# Editing a minibinder against the ribonuclease VapC

A tryptophan sits on a helix of the ribonuclease VapC from Pseudomonadota, with arginines beside it and a stretch of hydrophobic surface nearby. This site was the target of a 73-residue minibinder. The structures and outcomes described here were computed with a structural model and remain unverified by experiment.

Target sequence: MYLLDTNVLSEIRKIRSSHTPPQFLAWFDSIRLDDCYLSVITLLEIEQGILRVRHRGGEAQFARLQRWLNDTVVPTFDSRILPIDRHTARICARLHVSDQRPYNDALIAATAIRNDLTLVTRNTRDFAELNVPLLNPFSDGL

Starting binder: SDFFDDDDDDDDDRDRERSRDRATASRLLLKYLRNGGKERDRREFLEYLRRVDLFGFDKDFLEVLMEWGERNR

The starting design met the target through its first and third helices and some loop residues. Each candidate was made by editing the running best, initially the starting design, and was then compared with it.

## Candidate 1: E63K and V64K

The E63K and V64K variant was predicted to show weaker binding than the running best. On the binder's third helix, Glu63 had formed a salt bridge with target Arg16, while Val64 rested against target Ile15, Arg16 and Phe28. The variant could not be placed reliably. Lysines here would bring positive charge toward an arginine and into a greasy patch, although neither edit was tested alone.

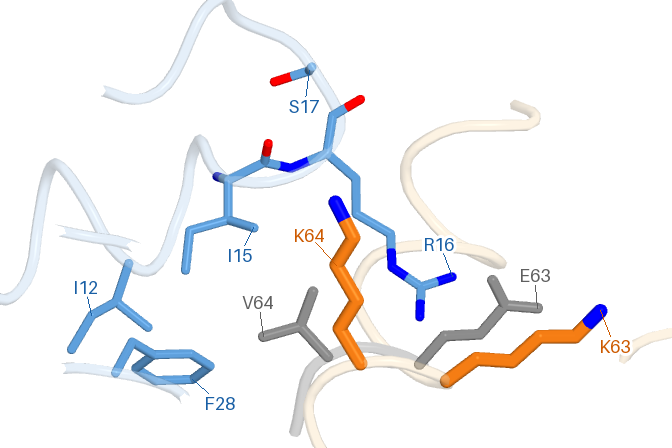
E63K and V64K laid onto the earlier pose near target Ile15, Arg16 and Phe28, with old side chains gray, new ones orange and target residues blue. In every panel, a dashed line is a polar contact in that particular model; the discussion ignores those that don't recur across predictions.

## Candidate 2: D60E

The D60E variant was judged likely to bind about as well as the running best, which stayed unchanged. Binder Asp60, in the third helix, had leaned on target Arg16. Glutamate keeps the negative charge and adds a methylene, a mild change, but its contacts remained uncertain.

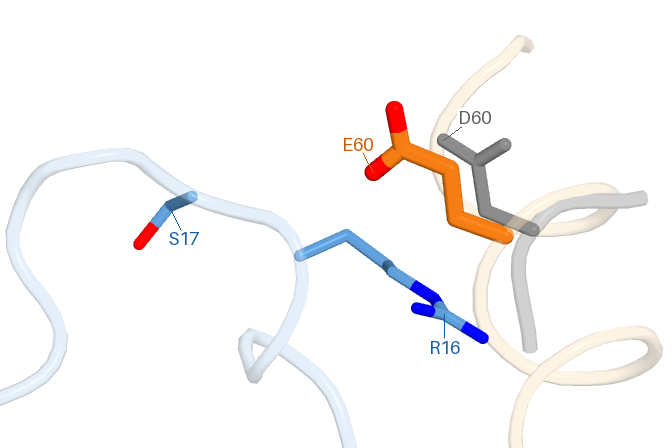
D60E with target Arg16 and Ser17.

## Candidate 3: F4L

After F4L, the binder was expected to hold on about as tightly as the running best, and the edit was not kept. In the binder's N-terminal loop, leucine retained the contacts of Phe4 with target Gly49, Ile50 and Leu65, along with a backbone hydrogen bond to target Gln61. It no longer reached target Ile46 or Val53, suggesting that the ring's extra coverage added little.

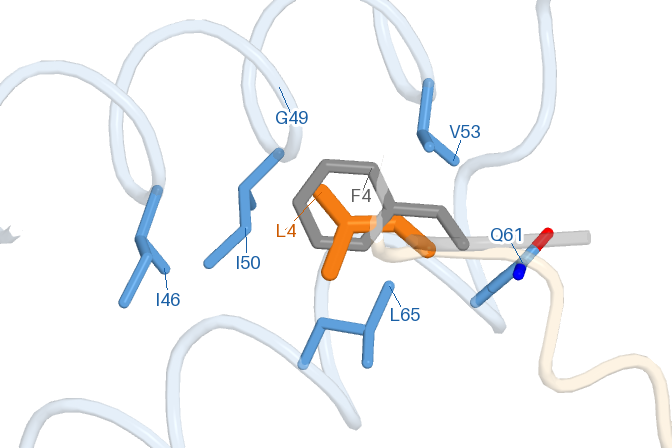
F4L among target Ile46, Gly49, Ile50, Val53, Gln61 and Leu65.

## Candidate 4: S26A and N72V

The S26A and N72V variant had weaker predicted binding than the running best. Ser26, in the binder's first helix, had hydrogen-bonded to target Thr72, and binder Asn72, at the end of the third, had touched target Arg32. No dependable pose emerged. Both edits removed polar groups, and either could have been responsible.

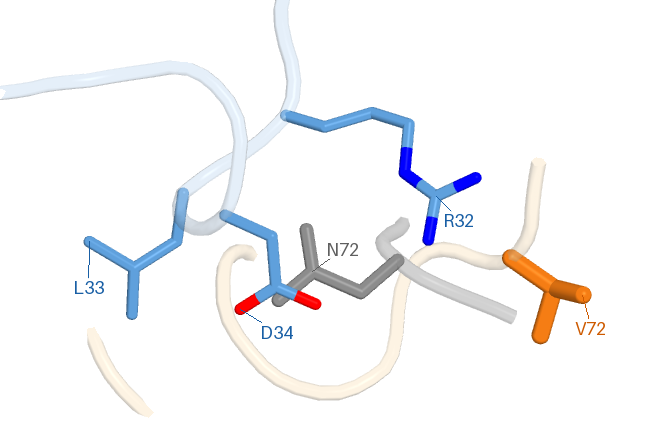
N72V beside target Arg32, Leu33 and Asp34.

## Candidate 5: R71K

The R71K variant was expected to bind less avidly than the running best. Binder Arg71, late in the third helix, had donated hydrogen bonds to the backbone of target Phe28 and Ile31 and lain against target Asp29. The variant's placement was uncertain. Lysine keeps the charge, but its single amino group probably could not span those carbonyls as a broad guanidinium could.

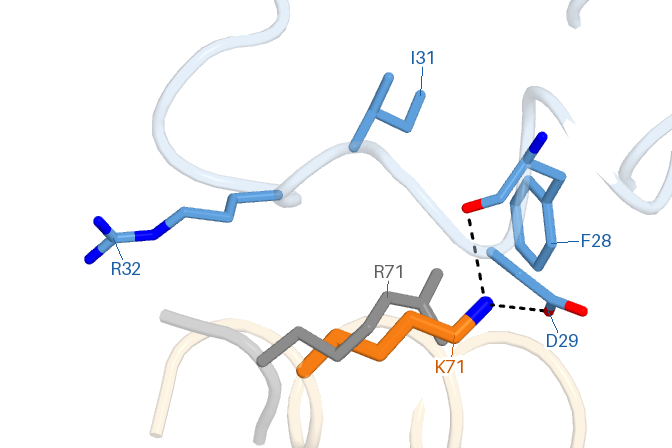
R71K near target Phe28, Asp29, Ile31 and Arg32.

## Candidate 6: F3D

After F3D, the binder's modelled hold was about as tight as that of the running best, which was retained. Phe3, in the binder's N-terminal loop, had lain against target Thr6, Ser10 and Trp68. Where the aspartate sat was unresolved, but tolerance of so drastic a swap suggested that the ring contributed little.

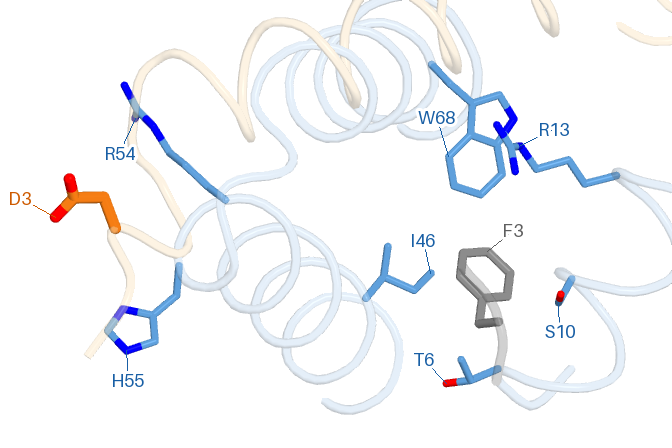
F3D laid onto the earlier pose near target Thr6, Ser10 and Trp68.

## Candidate 7: R71Y

The R71Y variant was predicted to show weaker binding than the running best, and its pose was unreliable. Tyrosine offers a rigid ring and one hydroxyl where binder Arg71 had reached the backbone of target Phe28 and Ile31. Taken with the lysine result, this implied that the position favored arginine's particular arrangement of hydrogen-bond donors.

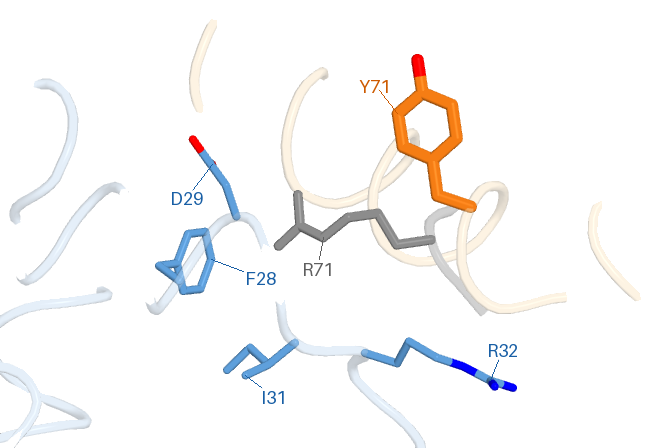
R71Y laid onto the earlier pose near target Phe28, Asp29 and Ile31.

## Candidate 8: F57E

The F57E variant was predicted to bind far more avidly than the running best, and took its place. Phe57, at the start of the binder's third helix, had rested on target Arg13, whereas the glutamate formed a salt bridge with target Arg64. An acid plausibly suited this positively charged surface better than a ring. The gain came even though binder Phe4 lost its contact with target Ile46 and its hydrogen bond to target Gln61.

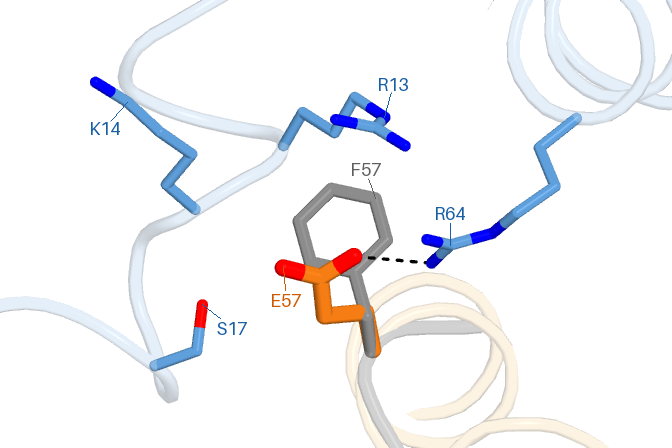
F57E with target Arg13, Lys14, Ser17 and Arg64.

## Candidate 9: L30I

After L30I, the binder was expected to hold on about as tightly as the running best, so leucine stayed. Both isomers, in the binder's first helix, covered target Pro75 and Thr76. Elsewhere, binder Glu57 switched from target Arg64 to Arg13, and binder Phe55 left target Arg64. Binder Arg34 gained a salt bridge with target Asp78, and binder Arg71 a hydrogen bond to the target's Asp29 backbone. These shifts apparently balanced out.

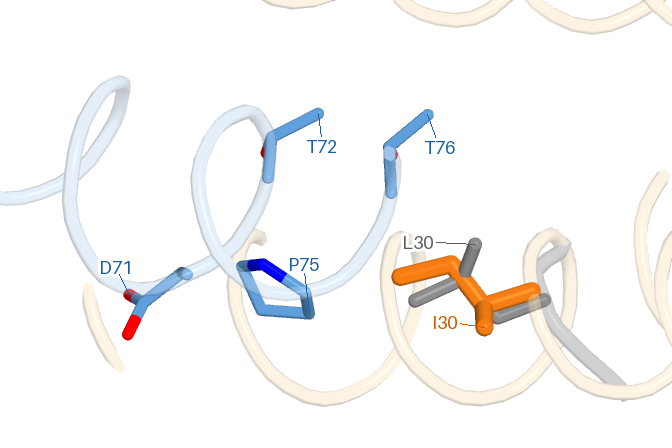
L30I beside target Pro75 and Thr76.

## Candidate 10: F61L

The F61L variant had much weaker predicted binding than the running best. Binder Phe61, in the third helix, had nestled among target Ile12, Arg13, Trp68 and Thr72. With leucine, the model found no convincing arrangement. A smaller, branched side chain probably could not replace the flat ring against the target's tryptophan.

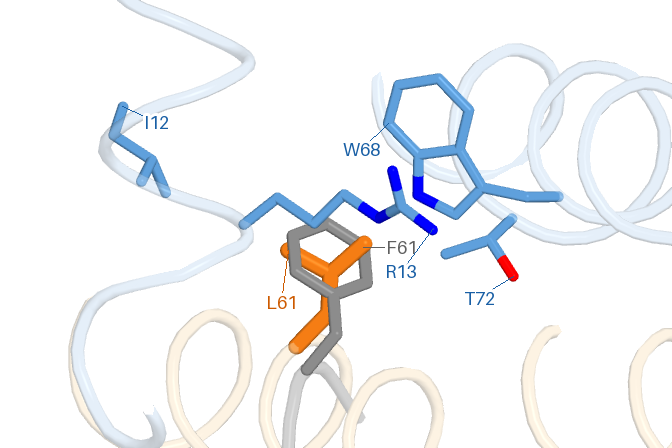
F61L among target Ile12, Arg13, Trp68 and Thr72.

## Candidate 11: R34L

The R34L variant was expected to bind far less avidly than the running best, and its position on the target was unclear. Binder Arg34, in the first helix, had hydrogen-bonded to the backbone of target Pro75. Leucine's side chain cannot make that bond, and the edit also removed a positive charge near target Asp78. Either loss may have mattered.

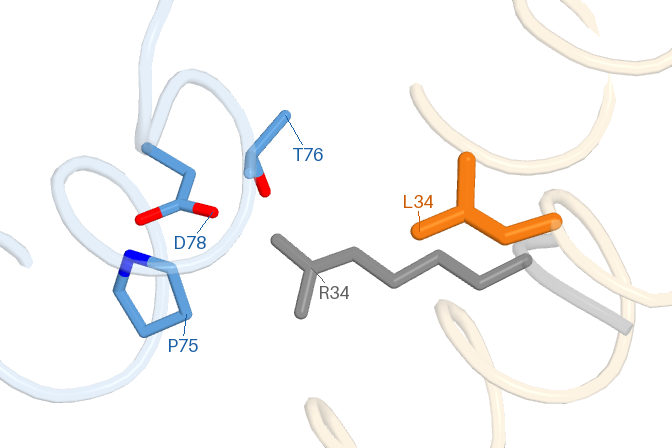
R34L near target Pro75, Thr76 and Asp78.

## Candidate 12: F61M

After F61M, the binder was predicted to hold on much more loosely than the running best, with no trustworthy pose. Methionine is hydrophobic and flexible, yet it lacks the broad face that binder Phe61 had presented to target Ile12 and Trp68. As with leucine, greasiness alone seemed insufficient.

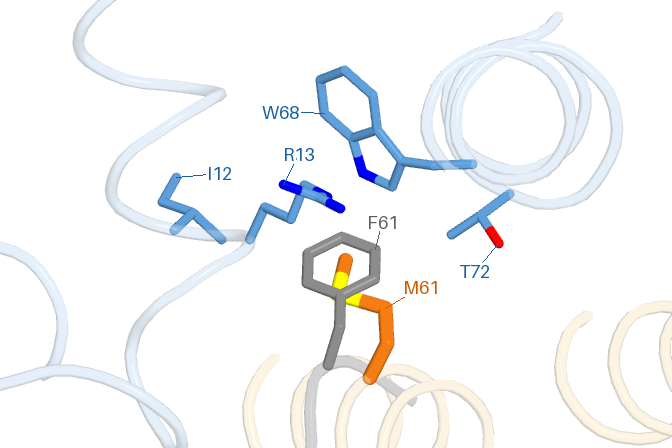
F61M with target Ile12, Arg13, Trp68 and Thr72.

## Candidate 13: L30S and F61H

The L30S and F61H variant was predicted to show much weaker binding than the running best, and its contacts could not be established. Serine removed the binder's nonpolar cover over target Pro75 and Thr76, while histidine offered a smaller, more polar ring to target Ile12 and Trp68. The result agreed with the other edits of binder Phe61, but the serine's share was unknown.

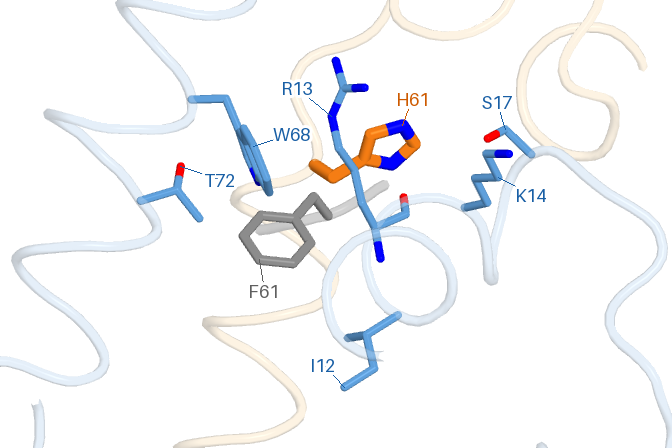
F61H near target Ile12, Arg13, Trp68 and Thr72.

## Candidate 14: D58L and V64E

The D58L and V64E variant was expected to bind far less avidly than the running best. In the binder's third helix, Asp58 had only grazed target Arg64, while Val64 had fitted against target Ile15, Arg16 and Phe28. The modelled complex was too uncertain to read. Burying a charge in the valine's place was a plausible cause, though removing an acid near the target's arginines could also have hurt.

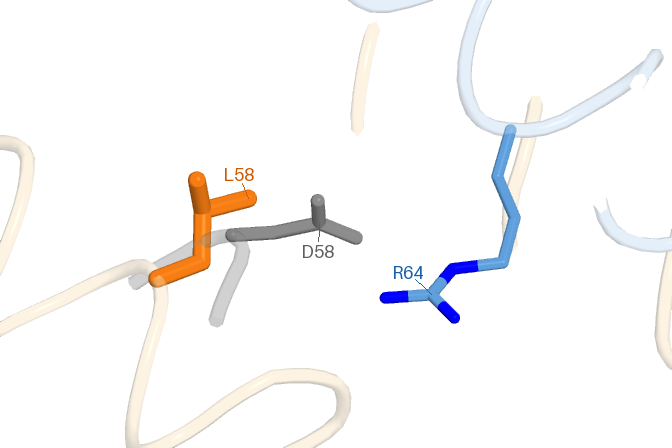
D58L laid onto the earlier pose beside target Arg64.

## Candidate 15: W68K

After W68K, the binder's predicted hold was far looser than that of the running best. The binder's own Trp68, in its third helix, had filled a largely hydrophobic pocket lined by target Leu4, Ile12, Phe28, Ile31, Arg32, Leu33, Cys36 and Phe77. The variant gave no reliable pose. A slender, charged lysine would presumably leave that pocket underfilled and be costly to bury.

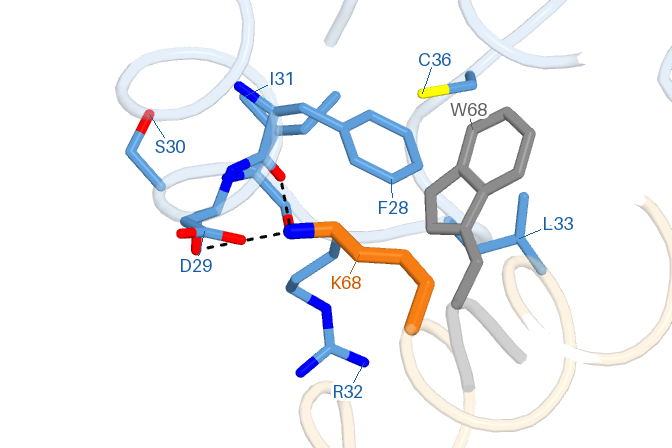
W68K near target Phe28, Ile31, Leu33 and Cys36.

## Candidate 16: S26D

The S26D variant had much weaker predicted binding than the running best, and its geometry stayed unresolved. Binder Ser26 had hydrogen-bonded to target Thr72, next to target Asp71. Aspartate cannot donate a hydrogen bond as a hydroxyl does, and its charge may have repelled that neighboring acid. The earlier variant containing S26A had also lacked this hydroxyl.

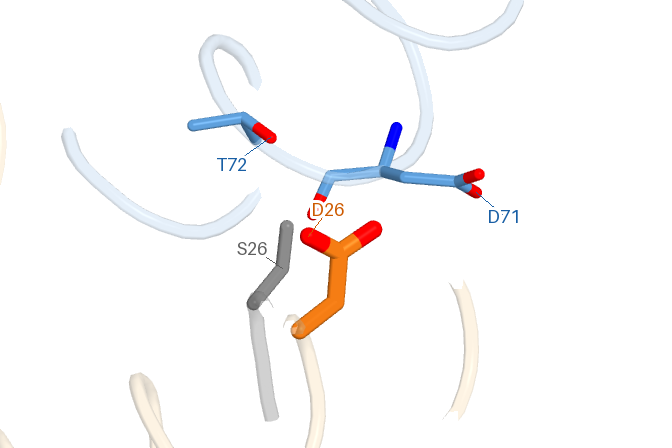
S26D laid onto the earlier pose beside target Asp71 and Thr72.

## Candidate 17: D58E and K59R

The D58E and K59R variant was predicted to bind more avidly than the running best, and both edits were carried forward. In the binder's third helix, Asp58 had merely brushed target Arg64, but the longer Glu58 formed a salt bridge with target Arg67. Neither lysine nor arginine at binder position 59 made lasting contact with the target. The new bridge offered an explanation, although the edits were never separated.

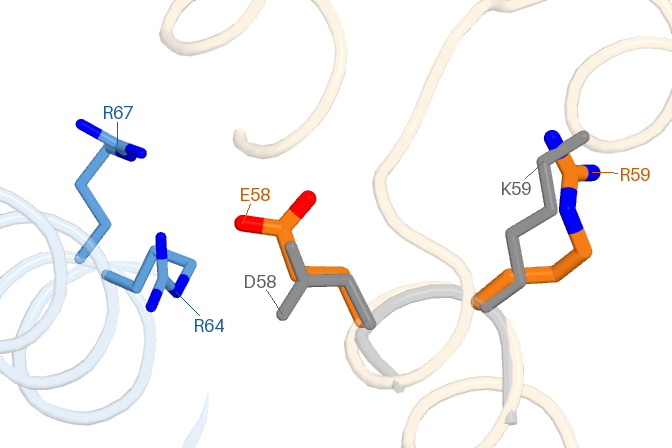
D58E and K59R with target Arg64 and Arg67.

## Candidate 18: R22Y

After R22Y, the binder was expected to hold on far more tightly than the running best, and the edit was kept. Arg22, in the binder's first helix, had pressed against target Arg67, putting like charges close together. Tyrosine lay against target Arg67, Trp68, Asp71 and Thr72, and hydrogen-bonded to that threonine. Binder Ser19 also regained a hydrogen bond to target Arg67, and binder Glu58 settled against target Arg64. Relief of repulsion and broader packing probably both helped.

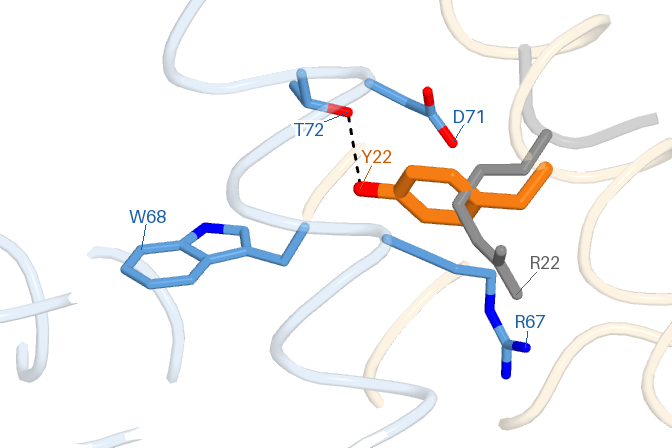
R22Y among target Arg67, Trp68, Asp71 and Thr72.

## What this target wants from a binder

The best design overall was candidate 18, which carried R22Y, F57E, D58E and K59R. Its predicted binding was far stronger than that of the starting design, and its interface was modelled with confidence.

Final binder: SDFFDDDDDDDDDRDRERSRDYATASRLLLKYLRNGGKERDRREFLEYLRRVDLFGEERDFLEVLMEWGERNR

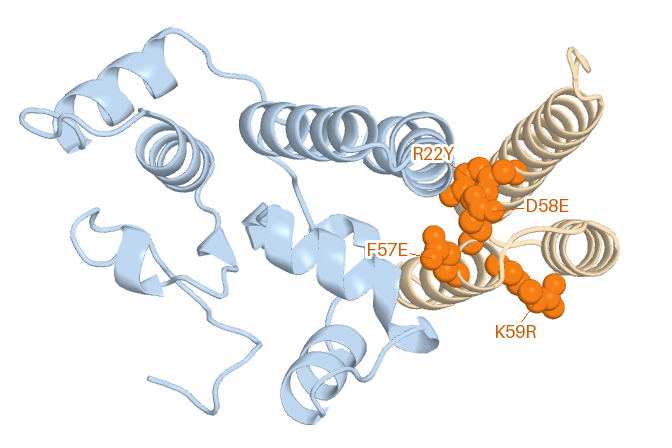
The final complex, with the target pale blue, the binder pale orange and side chains that differ from the start shown as orange spheres.

The predictions favored a hydrophobic core, with binder Trp68 in the pocket around target Phe28 and Leu33, and binder Phe61 against target Trp68. Binder Val64 completed that patch, though it was only edited alongside other positions. At binder position 30, leucine and isoleucine served about equally over target Pro75 and Thr76.

Around the core, the predictions favored acids facing the target's arginines: binder Glu57 toward Arg13 and Arg64, binder Glu58 toward Arg67, and binder Glu63 and Glu67 toward Arg16. Tyrosine at binder position 22 combined neutral packing with a hydrogen bond to target Thr72. Hydrogen-bond donors were preferred at the edges, namely binder Ser26 beside that threonine and binder Arg34 and Arg71 against the target's backbone. The binder's N-terminal phenylalanines appeared to matter little.

The predictions argued against charges in the hydrophobic core, smaller or more flexible substitutes for binder Phe61, and replacing the arginines that bonded to the backbone. They also disfavored like charges at close range, whether a base facing the target's arginines or an acid beside its Asp71.